# Designing a minibinder for thioredoxin-like protein 4B

The target is thioredoxin-like protein 4B.

Target sequence: MSSFLLPTLTKKREVDSFIRDTLEKVLVLRFGRPSQPESAHLDDILYKSSRDVSRFAAIALVDADAEEVQVYIKYFDITVLPSTLFFFNAHHMKMDSGSADHTKWVGSFYAKQDFIDVVEVIFRGAMKGKLIVTCPLPPERIPRFQLLYKDV

Starting binder sequence: GVADELIRIARESPTPREAMREFGRISEGEAERLASSYDESAAIRIRRLVRDRRQARREVRETEDGEERRLWLRFFDSAANRLARVLRELQ

All structures and outcomes here are computed predictions, and binding has not been measured.

## Candidate 1

E68W + R74L is far inferior to the starting design by the score. Both original residues lie on binder helix 5 and form salt bridges, E68 with target K130 and R74 with target D96. Neither tryptophan nor leucine can pair with a charge, which may be why the binder can no longer be placed reliably. The starting design remains the running best.

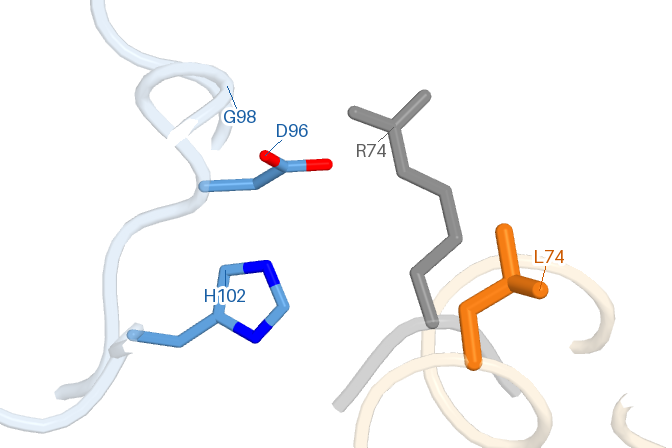
R74L overlaid on the earlier pose, with the old side chain in gray, the new one in orange and target D96, G98 and H102 in blue. Only one of the repeated predictions is pictured each time, with dashes for its possible hydrogen bonds; a bond that most other predictions lack is treated as absent in the text.

## Candidate 2

By the score, W72M + F75Q + S78K + R82L is greatly inferior. In the running best, helix 5 rests W72 against target L131 and I132, and F75 against target K94, H102, T103 and I132. Binder S78 hydrogen-bonds to the backbone of target A100, and binder R82 pairs with target D101. The candidate has no dependable binding mode. Removing both aromatic rings may cost too much packing, but no replacement can be singled out.

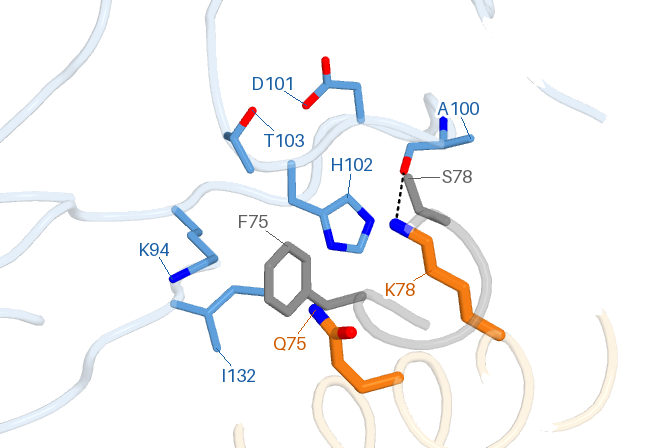
F75Q and S78K, shown with target K94, A100, H102 and I132.

## Candidate 3

S78N + R82Q is superior by the score and becomes the running best. On binder helix 5, N78 keeps serine's hydrogen bond to the backbone of target A100 and also packs against that residue. Binder Q82 gives up arginine's salt bridge to target D101, but bonds to the same A100 backbone and lies against target Y149 and V152. It also removes a positive charge from beside target K104.

Neutral amides plausibly suit this patch because they can bond to exposed backbone without repelling the lysine. Elsewhere, binder D65 gains a salt bridge to target K130.

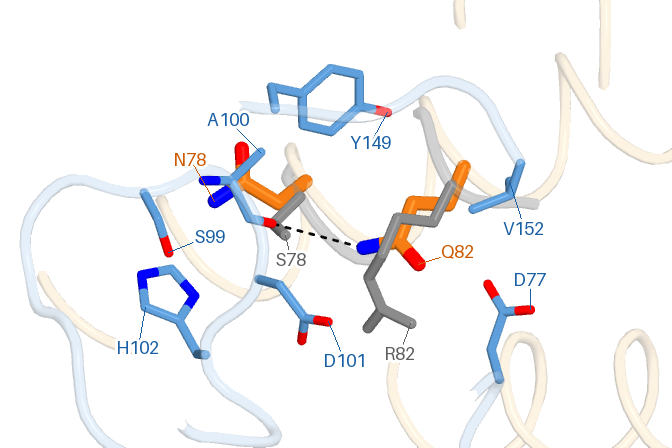
R82Q and S78N, shown with target A100, D101, Y149 and V152.

## Candidate 4

W72L + F75D + N81Y + Q82E is far inferior by the score to the new running best. The binder sits differently, with Y81 against target A100 and L148, while its positions 72, 75 and 82 lose all stable contact. Because the whole pose changes, this says little about how any one of these helix 5 replacements would behave in the earlier arrangement.

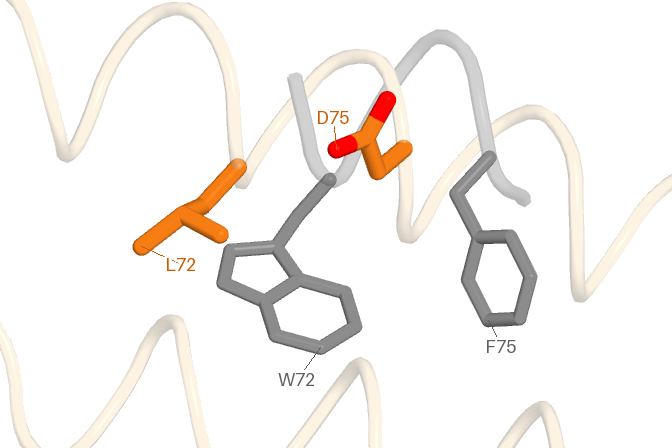
F75D and W72L with the old binder overlaid on the new pose, where no target residue is near enough to draw.

## Candidate 5

With A79T + Q82H, the design is inferior by a wide margin in the score. Position 79 of binder helix 5 makes no lasting contact as either residue. Binder H82 only grazes target D101, losing glutamine's backbone hydrogen bond and packing. The rigid ring may fit poorly here, although threonine could also weaken the helix.

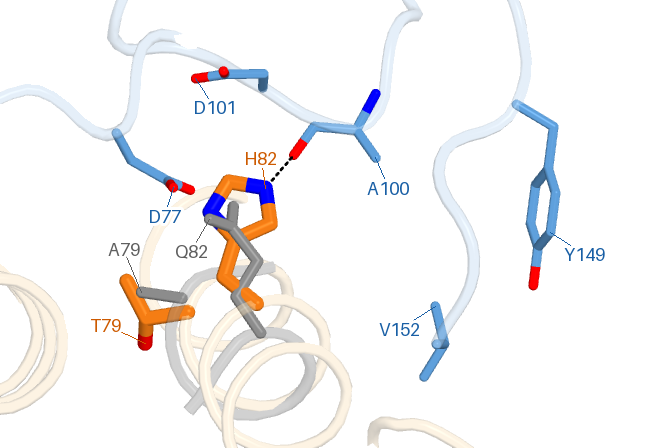
Q82H and A79T, shown with target A100, D101, Y149 and V152.

## Candidate 6

The score rates R45F + Q55K + R85M + V86Y as far inferior. On binder helix 4, F45 still touches target D77 but cannot form arginine's salt bridge, and K55 loses glutamine's hydrogen bond to target K94. On helix 5, position 85 trades target D151 for target Y149, while position 86 stays out of contact. The lost polar interactions are a likely cost.

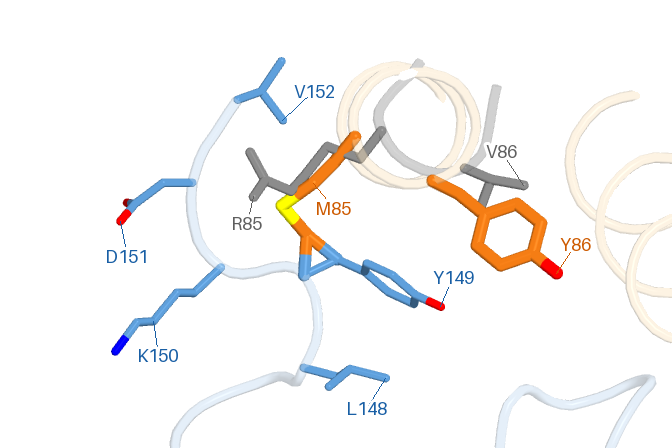
R85M and V86Y, shown with target L148 through V152.

## Candidate 7

S41Q + R48W + R74K + N78I is greatly inferior by the score. In the running best, binder R48 on helix 4 lies against target Y75 and hydrogen-bonds to its backbone, a reach that tryptophan may not reproduce. Isoleucine at binder position 78 has no side-chain donor for target A100. R74K preserves the charge facing target D96, and S41Q alters only a marginal contact. No trustworthy pose emerges to separate these effects.

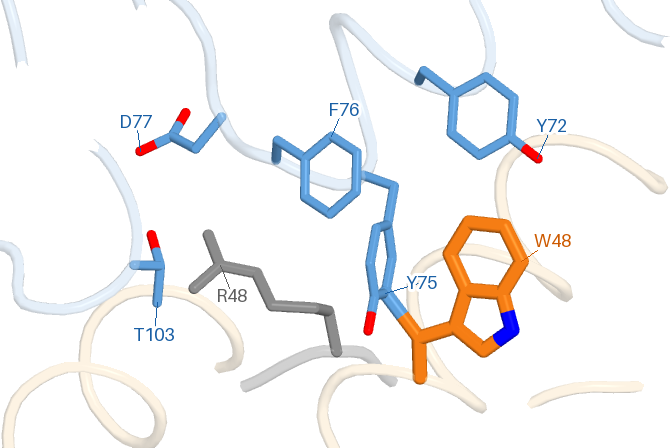
R48W, shown with target Y75, F76 and D77.

## Candidate 8

R48W + D65E + E67D + F75R proves far inferior by the score, and its placement is uncertain. The acidic swaps, in a binder loop and helix 5, conserve charge. More suspect are the repeated loss of binder R48 and the arginine at position 75, which would bring a positive charge toward target K94.

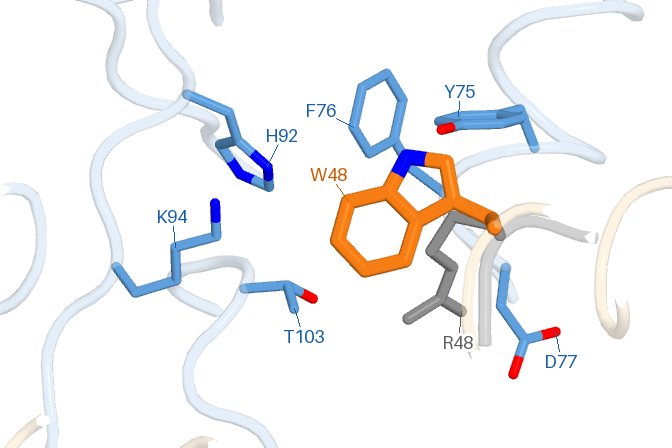
R48W overlaid on the earlier pose, with target Y75, F76, D77 and K94.

## Candidate 9

By the score, R45A + L71V + R85V + E89P is inferior. Binder A45 touches target Y149 but forfeits the salt bridge to target D77. On helix 5, L71 spans target D96, I132 and V133, whereas the shorter valine reaches only I132. Binder V85 loses target D151, and proline at the noncontacting position 89 may fray the helix.

Binder I44 and R48 also shift from target Y75 to target D77, and binder E40 gains a salt bridge to target K74. These new contacts apparently do not cover the losses.

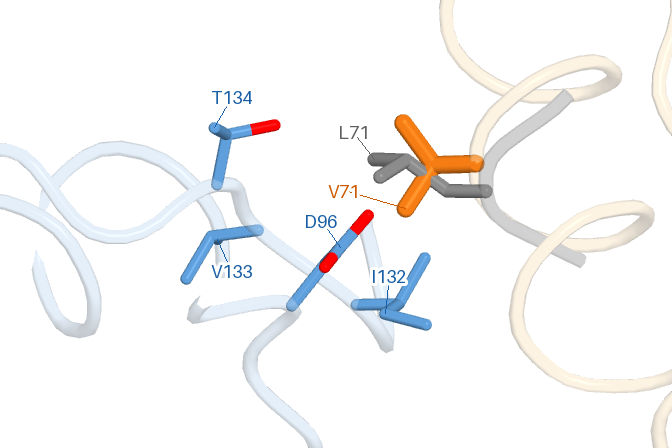
L71V, shown with target D96, I132, V133 and T134.

## Candidate 10

I44Y + E67T + N81M + V86I is far inferior by the score. On binder helix 4, Y44 keeps isoleucine's packing against target K74 and Y75 and adds target V71, while binder R48 gains target F76. The other replaced positions make little or no contact before or after. The contacts do not explain this result.

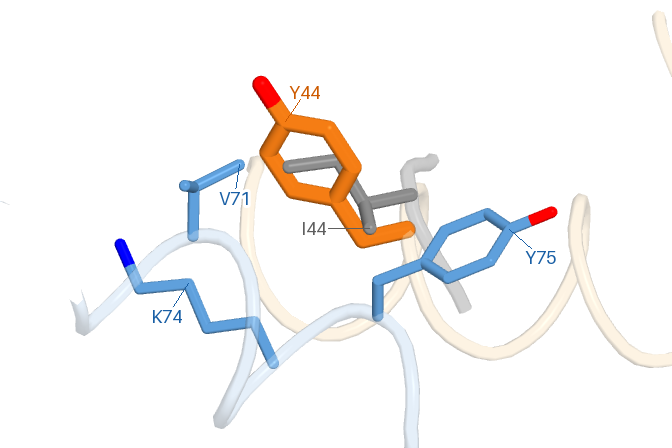
I44Y, shown with target V71, K74 and Y75.

## Candidate 11

The combination I44H + R48K + D65M + W72F is greatly inferior by the score, and no reliable complex is predicted. Methionine cannot keep the salt bridge from the binder's loop to target K130, and phenylalanine offers target L131 and I132 less surface than tryptophan. Both helix 4 replacements alter side chains that rest on target Y75. Any of these changes could contribute.

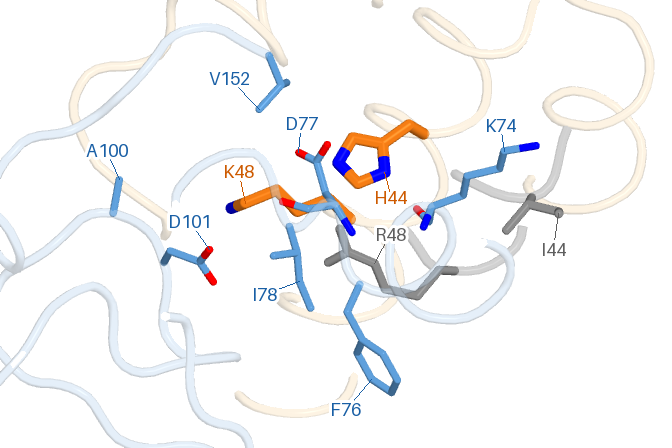
R48K and I44H overlaid on the earlier pose, with target K74, F76 and D77.

## Candidate 12

G1S + F75D + R88E + E89A is superior by the score and is carried forward as the running best. Binder D75 still packs against target H102 and I132, though no longer T103, and adds a salt bridge to target K94 and a hydrogen bond to H102. Binder D52 also pairs with that lysine. Meanwhile, binder R48 is no longer close to the like charge of target K104, and binder D65 loses its bridge to target K130.

A carboxylate seems well matched to a site lined by lysine and histidine. The other replacements make no stable target contact, but they make the sequence differ elsewhere too, so F75D cannot take sole credit. Its presence in candidate 4 shows how much the accompanying replacements matter.

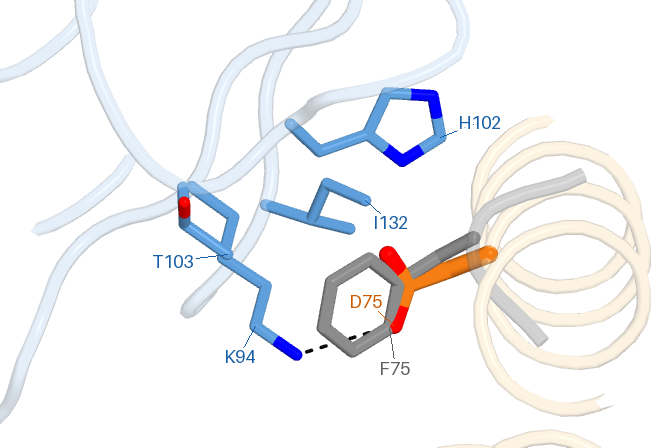
F75D, shown with target K94, H102, T103 and I132.

## Candidate 13

Against this running best, I44K + L71Y + W72V + D75Y is far inferior by the score. The binder finds no convincing pose. Its Y75 cannot form a salt bridge with target K94, and its K44 would face the like charge of target K74. Enlarging binder position 71 while shrinking 72 may also spoil the fit around target I132.

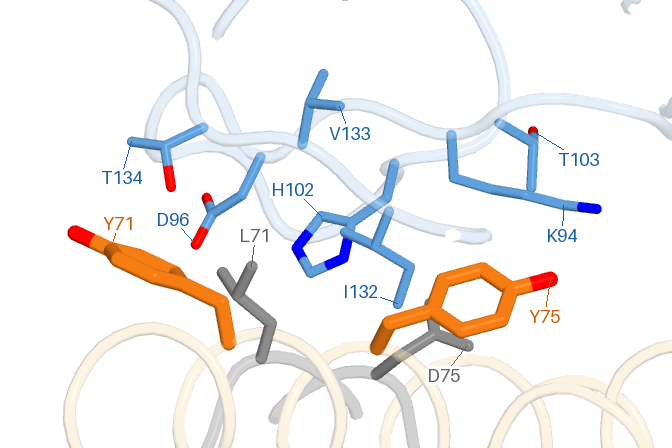
D75Y and L71Y, shown with target K94, D96, H102 and I132.

## Candidate 14

S41D + L49H comes out inferior by the score. Both helix 4 positions previously lacked stable contacts. Now binder D41 forms a salt bridge with target K74, and binder H49 hydrogen-bonds to target D77. Binder N78 also gains a bond to the backbone of target S99, but binder R48 loses its bond to the backbone of target Y75. That loss may outweigh the additions.

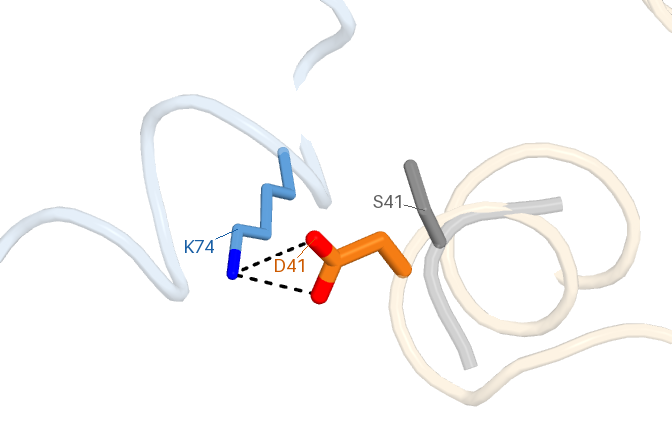
S41D, shown with target K74.

## Candidate 15

I44T + R48P + R51K + E59L is greatly inferior by the score, with no dependable placement. Binder I44, R48 and R51 all engage target Y75 in the running best, the arginines through hydrogen bonds, while binder E59 only brushes target L131. Replacing that whole cluster probably undoes the fit, and proline may also distort helix 4.

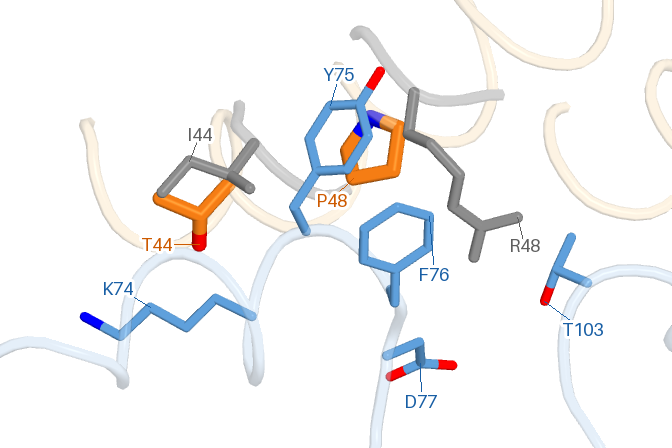
R48P and I44T overlaid on the earlier pose, with target K74, Y75, F76 and D77.

## Candidate 16

The score marks I44M + R45G + E59S + L71A as far inferior. The pose shifts, leaving binder M44 just skimming target Y75 and binder G45 without the salt bridge to target D77. Binder A71 retains only target I132, and binder S59 makes no lasting contact. As in candidate 9, positions 45 and 71 shrink together, so their contributions cannot be separated.

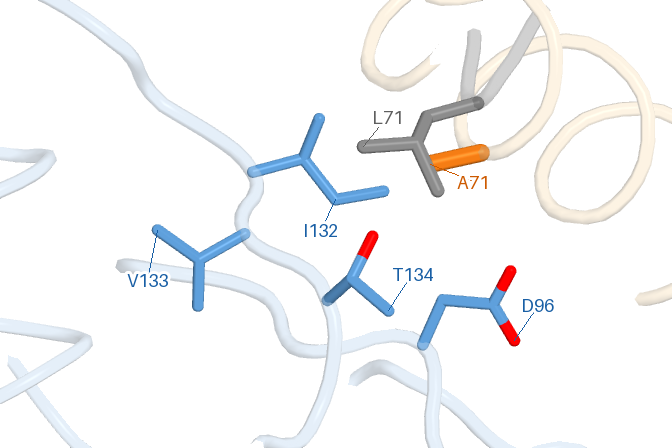
L71A, shown with target D96, I132, V133 and T134.

## Candidate 17

D65S + E68R + R74P + D75E is far inferior by the score, and its binding mode is unresolved. Proline removes the salt bridge to target D96 and may kink helix 5, while binder R68 would put a positive charge beside target K130. Amid these changes, the milder D65S and D75E cannot be judged.

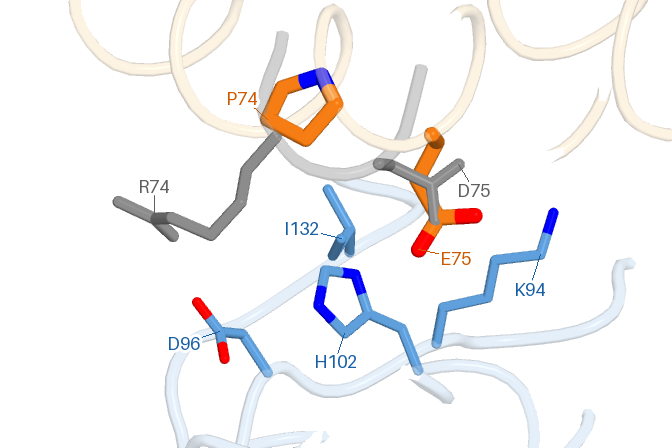
D75E and R74P, shown with target K94, D96, H102 and I132.

## The resulting design

Candidate 12 is the overall best, carrying G1S + F75D + S78N + R82Q + R88E + E89A. It is far superior to the starting design by the score, and its interface is predicted with confidence.

Final binder sequence: SVADELIRIARESPTPREAMREFGRISEGEAERLASSYDESAAIRIRRLVRDRRQARREVRETEDGEERRLWLRDFDNAANQLARVLEALQ

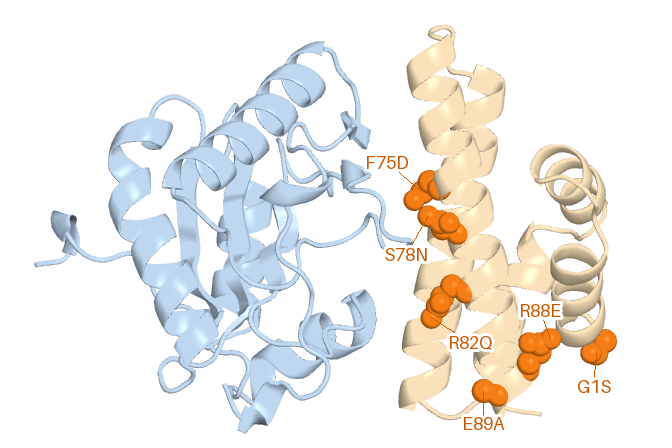
The final complex, with the target in pale blue, the binder in pale orange and side chains that differ from the start as orange spheres.

## What this target wants from a binder

The predictions favor an interface carried by binder helices 4 and 5. On helix 4, aliphatic I44 packs against target K74 and Y75, and the long arginines R48 and R51 hydrogen-bond to that tyrosine. Binder R45 and D52 supply opposite charges for target D77 and K94, respectively.

On helix 5, they favor hydrophobic L71 and W72 around target I132, with binder E68 beside target K130 and binder R74 paired with target D96. The best design has a short acid at position 75 for target K94 and H102, and neutral amides at 78 and 82. Of these amides, only N78 remains among the final contacts, bonding to target H102 and the backbone of A100.

The predictions disfavor designs that trim the hydrophobic side chains, remove the arginines at 45, 48 or 74, bring positive charges toward target lysines or put proline in the interface helices. Extra contacts alone do not ensure a better prediction. Since every candidate combines replacements, these preferences are inferences about groups of changes rather than proven rules for single positions.